Side-chain variation in a minibinder against a bacterial histidine kinase domain

An arginine projected from a helix of the target beside a patch of leucines, alanines and methionine, placing a positive charge at the edge of a nonpolar surface. The target was a bacterial signal transduction histidine kinase dimerisation/phosphoacceptor domain-containing protein, and its partner was a minibinder of 94 residues. All structures were predicted, and every outcome rested on computed interface scores rather than measurements.

The target sequence was: MATPQTPVTLTPEQVAELNEKLATTRHDINNNLSLIVAAVELLRRKPELAPRMIESISQQPDKIIAQMRAFSAEFEQTLGITKE

The starting design was: ESNLEKVFRIFRSKEGEEEMERFLKENGVEDRALAMRIFRRARELRESKNYSEAKRELVKEYLLMVVAAVGDPNLAPEMEEEAEEMEAEEAAEQ

In silico complex, binder last:
Amino acid sequence: MATPQTPVTLTPEQVAELNEKLATTRHDINNNLSLIVAAVELLRRKPELAPRMIESISQQPDKIIAQMRAFSAEFEQTLGITKE
Amino acid sequence: ESNLEKVFRIFRSKEGEEEMERFLKENGVEDRALAMRIFRRARELRESKNYSEAKRELVKEYLLMVVAAVGDPNLAPEMEEEAEEMEAEEAAEQ
């Protein structure tokens, strides 16, 4: 559980920085998802592209997971939550 | 000039959307709207804040999809290497 045991106080600057990091993370993940959508559309139109499209699609989940982990780490660090 | 070289050249052009639409029409691409959406996503990534290596990788993938849509359905490994070199050259000039 990533819940603090006592109240956490953030400065307005810390809140703004965390919001910026969240927005960037969401944008980057949406970029990866958009590539998957495009690859699927091309695959439906031209099935002979399958090896290329499968390669592109298969790379995206690990990148998305890494981006989510990176944000979670920054969130926990900002809130003073340590992993044990 | 190969289709790969044309797509990357058009991508770098400031008038690239008009030029790409014309290029897709000339090559008889069946779903020009899909190809144009892919091209525009690549342009948006390049013009975004902090054009990172992750974004450059996505741009490369998007442009290879455009090349495939034009008529190069079985991209050879040499074309992927050439695309990476072209993207790296652009990044180095920034």

Helix 4 of the binder laid L58, Y62 and M65 against target L35, with M65 also reaching target A39, L42 and M53. The target's arginine, R52, formed salt bridges with binder E61 and E80. Helix 3 ran along the target from N31 to L42, and binder D31 paired with target R45. This sequence served as the initial working design, the reference against which each variant was judged until one replaced it.

The mutation L45V, in helix 3, left the score essentially unchanged. Valine rested against target N31 as leucine had, suggesting that the shorter nonpolar side chain sufficed for this contact. The working design kept leucine.

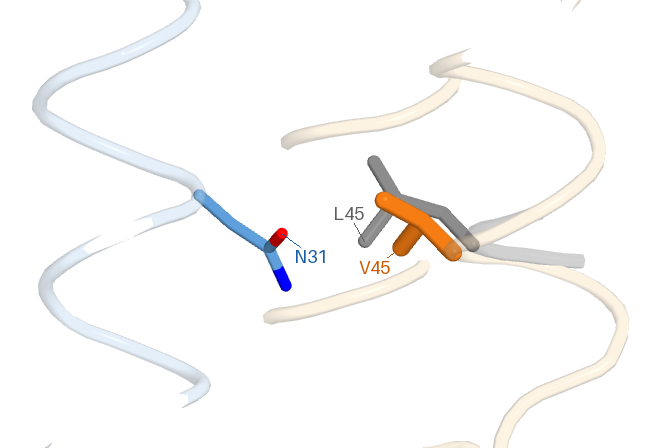
L45V beside target N31, with the old side chain in gray, the new one in orange and the target's residues in blue. In every panel, a dashed line is a polar contact in that particular model; the discussion ignores those that don't recur across predictions.

A design combining I38M in helix 3, E61D in helix 4 and the loop mutation L75R was inferior by the score and was set aside. Methionine preserved the contact with target A38. The shorter aspartate still touched target L35, but exchanged the bonds to R52 and S56 for a salt bridge with K63, while binder R75 lost the contact that leucine had made with target R52. Poorer engagement of that arginine was a plausible cause, although no mutation was isolated.

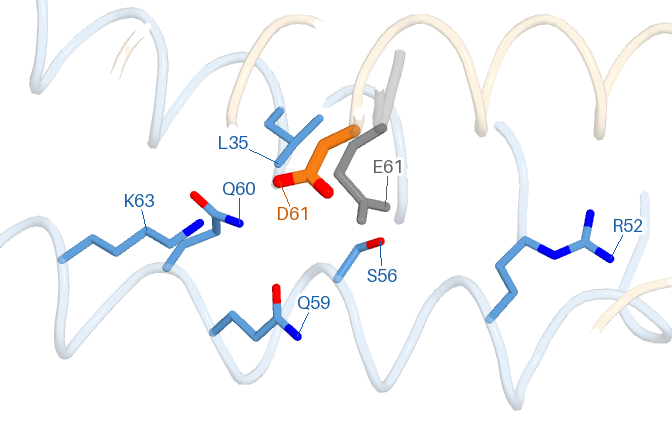
E61D with target L35, R52, S56, Q59, Q60 and K63.

L64E, in helix 4, also gave an inferior design. The leucine had only grazed target R52, yet with glutamate the binder could not be placed reliably. So slight a contact did not explain the loss, but an added acid near the arginine evidently brought no benefit.

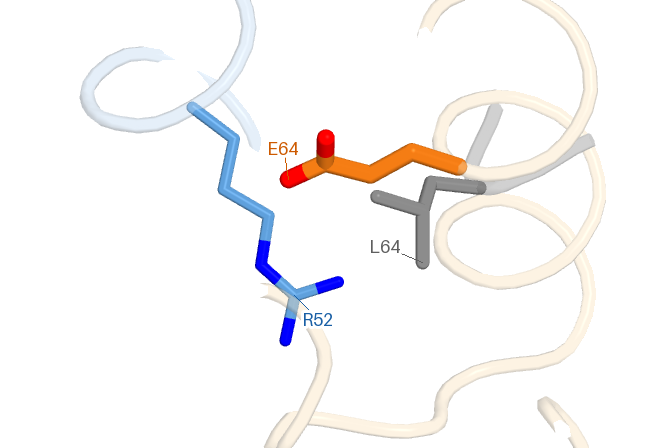
L64E beside target R52.

With E61A, the design was far inferior by the score. Glutamate had lain against target L35, paired with R52 and hydrogen-bonded to S56, and the alanine variant had no dependable binding orientation. A methyl group can supply neither polar interaction, which suggested that these bonds helped to position helix 4.

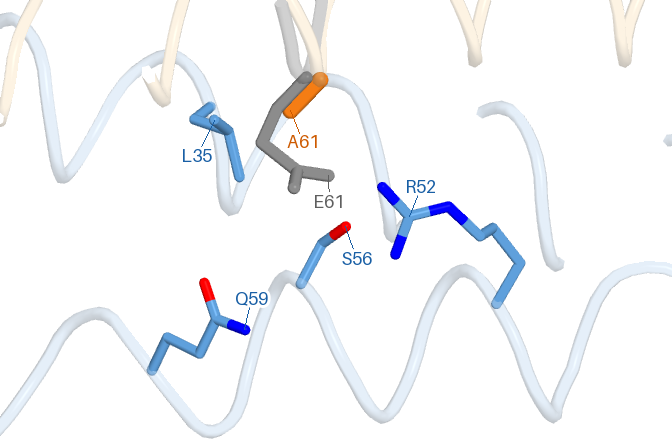
E61A laid onto the earlier design's pose, with target L35, R52, S56 and Q59.

The mutation L64Q proved inferior to the working design. The light contact with target R52 again gave way to an uncertain complex. Because glutamine is neutral, charge alone could not account for both results at this position; the nonpolar character of leucine may have mattered, and it was retained.

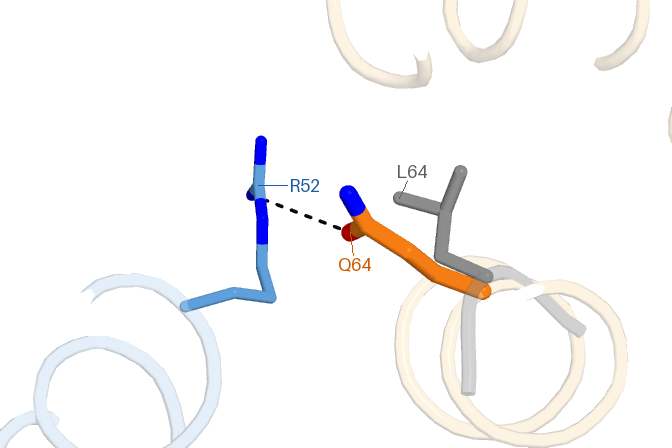
L64Q beside target R52.

D31Q, in a binder loop, was superior by the score and became the working design. Aspartate had formed a salt bridge with target R45, whereas glutamine lay against target K46. The binder shifted, its A68 and A69 losing their backbone hydrogen bonds to K46, and A68 parting from target L49. These losses offered no obvious reason for the gain, which may have reflected the new placement as a whole.

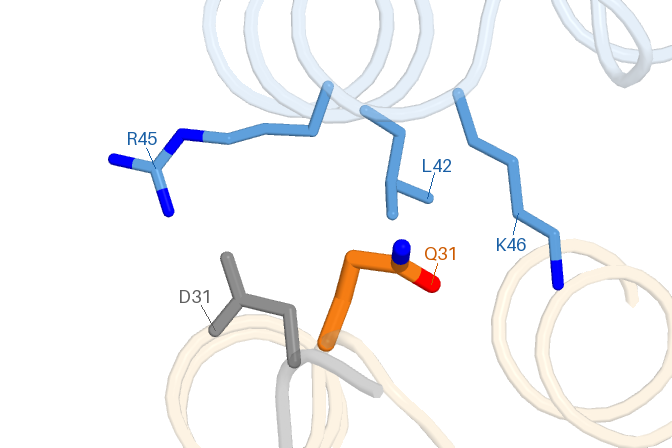
D31Q with target L42, R45 and K46, the old binder laid onto the new pose.

Introducing Q31D, L64E and L75K together produced a design far inferior to this new reference. Binder Q31 had contacted target K46, and both leucines had rested on target R52; afterwards no reliable arrangement emerged. L64E had already been unfavorable alone, and a lysine near R52 may have added repulsion.

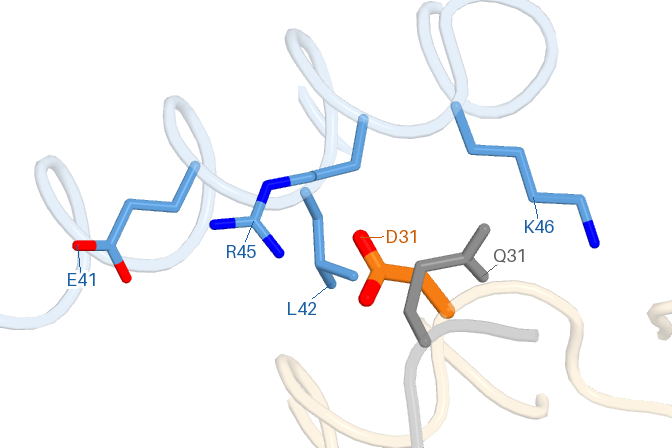
Q31D laid onto the earlier design's pose, with target E41, L42, R45 and K46.

The combination of I38W in helix 3 with K55S and L64Q in helix 4 was likewise far inferior by the score. Isoleucine had fitted against target A38 and L42, lysine had brushed D28 and N31, and leucine had met R52. The variant's position on the target was uncertain. Crowding by tryptophan could have compounded the known cost of L64Q, but the effects were not separable.

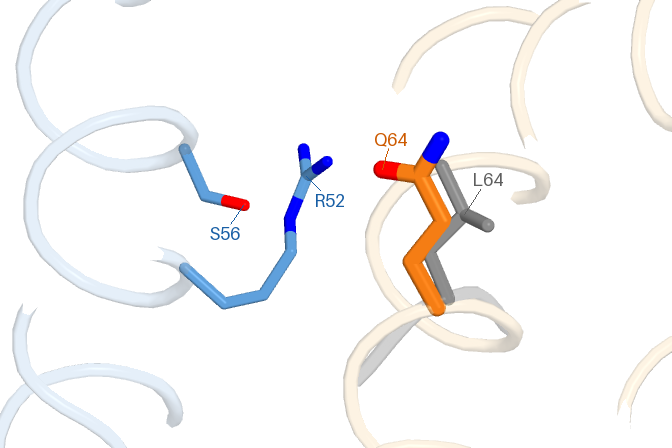
L64Q laid onto the earlier design's pose, with target R52 and S56.

A design carrying Q31E, L45Q and the helix 5 mutation E80K was far inferior. In a shifted complex, binder E31 paired with target R45 in place of the K46 contact, and binder Q45 hydrogen-bonded to target N31, which leucine had only skimmed. Binder K80 found target E55, but set a positive charge near R52, where glutamate had made a salt bridge. That reversal may have outweighed the new polar bonds, and none of the mutations was kept.

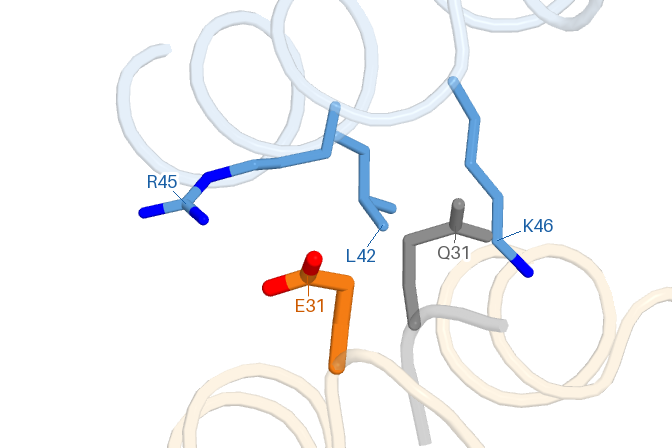
Q31E with target L42, R45 and K46.

By the score, E61Q, L75V and E80D together were far inferior to the working design. Each original residue had contacted target R52, and the variant could not be positioned with confidence. Although the substitutions were chemically conservative, they removed a charge and shortened two side chains around the same arginine, probably disturbing both its pairing and its enclosure.

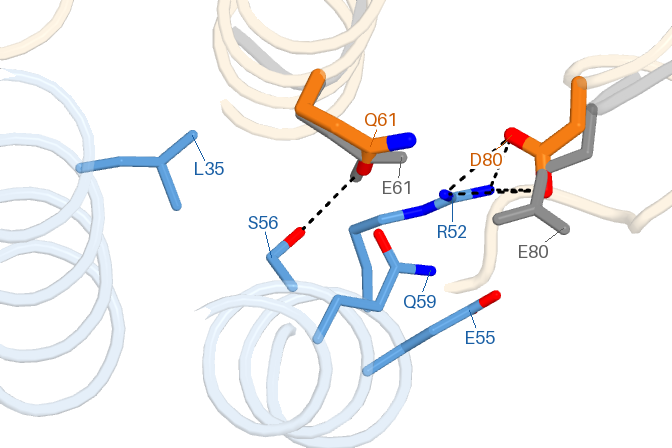
E61Q and E80D with target L35, R52, E55, S56 and Q59.

R37E in helix 3, accompanied by K55Q and L75F, also yielded a far inferior design. Binder R37 had paired with target E41, K55 had lightly met target D28 and N31, and L75 had leaned on target R52. No trustworthy complex remained to inspect. Repulsion from E41 and a poor fit of phenylalanine were both possible, but neither was established.

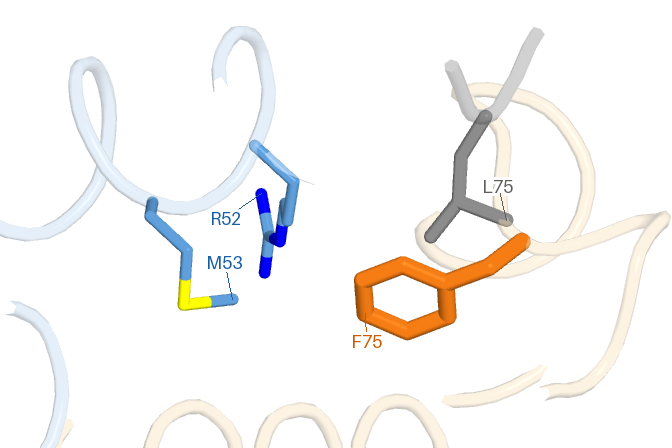
L75F beside target R52 and M53.

The design with Q31D and the helix 4 mutations A54K and A68L was superior by the score, and all three were carried forward. The binder shifted, and D31 left target K46 to restore the salt bridge with R45. Binder K54 just reached target D28 and Q67, where alanine had made no consistent contact. Whereas binder A68 had touched target R52, L68 lay against L49 and hydrogen-bonded through its backbone to K46. Binder A69 regained its own bond to K46, and Y62 and M65 both met target A38. Fuller nonpolar packing was a reasonable explanation, although the contribution of L68 was not tested alone.

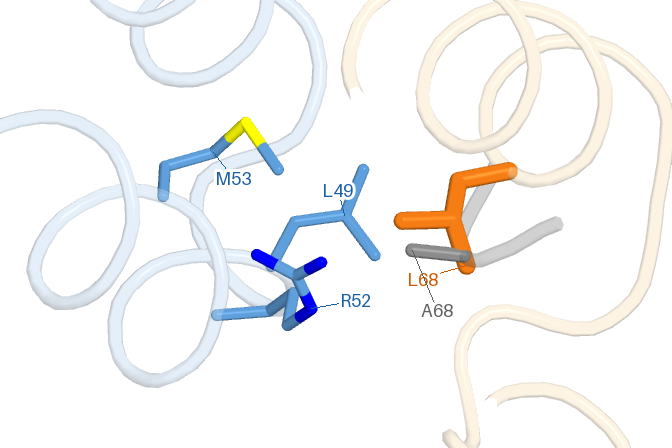
A68L with target L49, R52 and M53.

Against this working design, E61Y was far inferior. The glutamate's contacts with target L35, R52 and S56 disappeared, and tyrosine instead met target L42 and R45 in a different binding arrangement. As with alanine, a side chain lacking the carboxylate seemed unable to hold the original orientation.

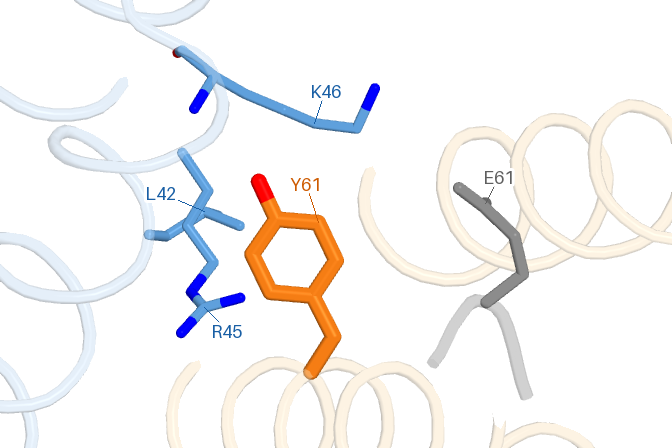
E61Y with target L42, R45 and K46, the old binder laid onto the new pose.

Combining D31V, R41Q in helix 3 and E61I made the design far inferior by the score. The original side chains had formed salt bridges with target R45, E41 and R52, respectively, and binder R41 had also bonded to the backbone of target S34. With all of them uncharged, no convincing placement was found. The loss of E61 might have sufficed, given the earlier results there.

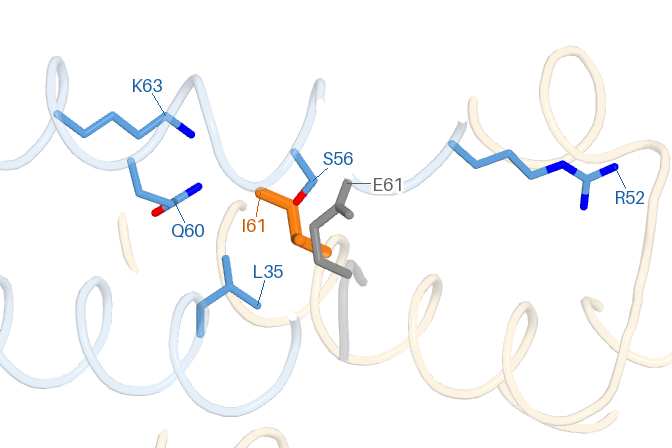
E61I with target L35, R52, S56, Q60 and K63.

The loop mutation G71Y was far inferior as well. Glycine had scarcely touched target K46, whereas tyrosine lay against target N31, S34 and L35, with the binder docked differently. Glycine permits backbone conformations that other residues disfavor, so the loop may have needed its flexibility or its small size.

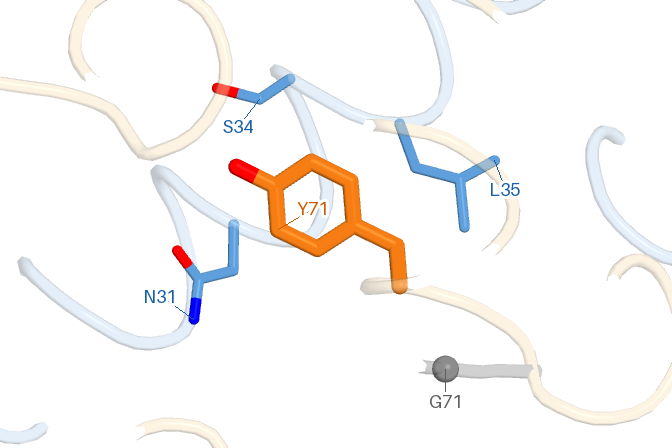
G71Y with target N31, S34 and L35, the old binder laid onto the new pose.

For Y62V, in helix 4, the score indicated a far inferior design. Tyrosine had covered target L35 and A38 and hydrogen-bonded to the backbone of L35; with valine, the mode of binding was unresolved. Valine lacks both the broad ring and the hydroxyl and is less suited to a helix, and any of these differences could have contributed.

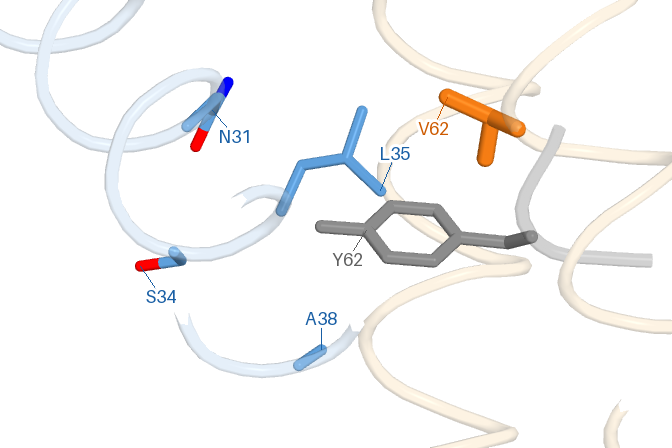
Y62V with target N31, S34, L35 and A38.

R37D was roughly equivalent to the working design by the score and was not adopted. Aspartate gave up the salt bridge with target E41 and found no lasting partner. The binder's backbone bonds to target K46 and its P73 contact with target E48 also lapsed, while binder L64 settled against target R52. The R37 salt bridge thus appeared dispensable here, which cautioned against blaming R37E for the earlier combined result.

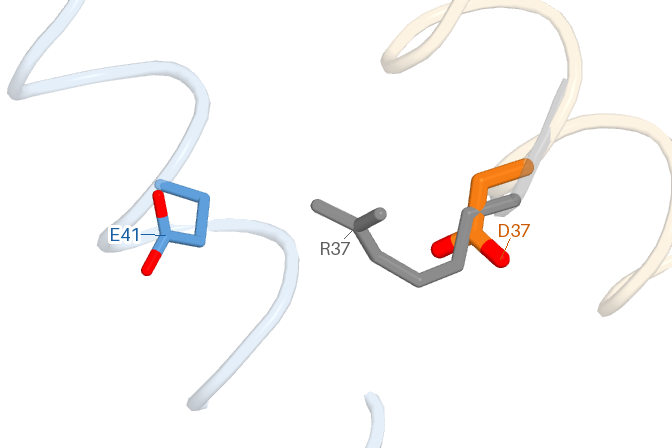
R37D beside target E41.

G71W gave a design that was inferior by the score. In place of glycine's marginal contact with target K46, tryptophan made no persistent contact, and binder P73 and L75 parted from target E48 and R52, respectively. Like the tyrosine result, this suggested that a large aromatic residue disturbed the loop.

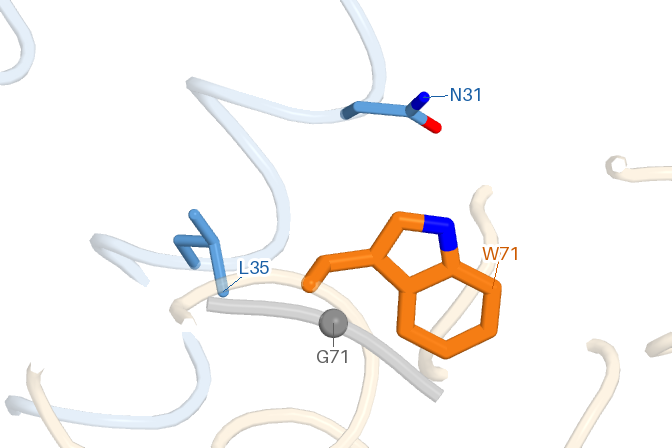
G71W with target N31 and L35, the old binder laid onto the new pose.

The best design overall was the one produced by Q31D, A54K and A68L. Because position 31 had returned to aspartate, it differed from the start only by A54K and A68L. It was far superior to the starting design by the score, and its interface was predicted with confidence.

Its sequence was: ESNLEKVFRIFRSKEGEEEMERFLKENGVEDRALAMRIFRRARELRESKNYSEKKRELVKEYLLMVVLAVGDPNLAPEMEEEAEEMEAEEAAEQ

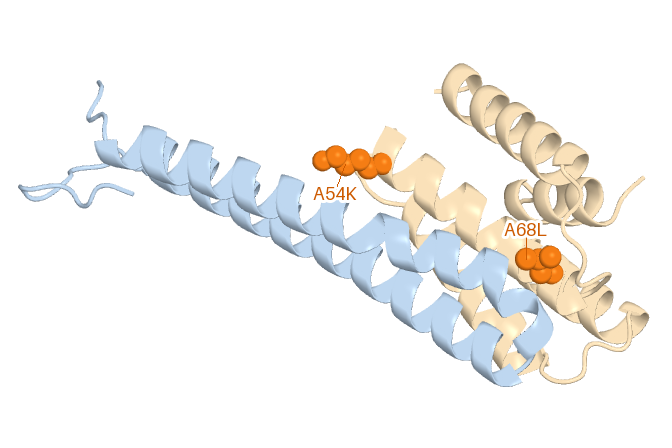
The whole final complex, with the target in pale blue, the binder in pale orange and the side chains that differ from the start as orange spheres.

Taken together, the predictions favored a binder that covered the target's nonpolar patch and supplied acidic partners for R52. On helix 4, binder L58, Y62 and M65 gathered around target L35, with methionine extending to A38, A39, L42 and M53, and tyrosine was strongly preferred to valine at position 62. Binder L68 continued this surface to target L49 and was favored jointly with K54. Glutamate at binder position 61 was the best-supported preference, since every design that replaced it was inferior. Binder E80 and L75 completed the surroundings of target R52, although they were varied only in combinations.

At the margins, binder D31 paired with target R45 and binder R41 with target E41, while the backbone at positions 68 and 69 bonded to target K46. The predictions allowed some freedom in these outer regions, accepting glutamine at binder position 31, aspartate at 37 and valine at 45 in the backgrounds tested. They disfavored polar replacements for binder L64, large aromatic residues in place of G71, and combinations that shortened the side chains around target R52 or brought positive charge close to it.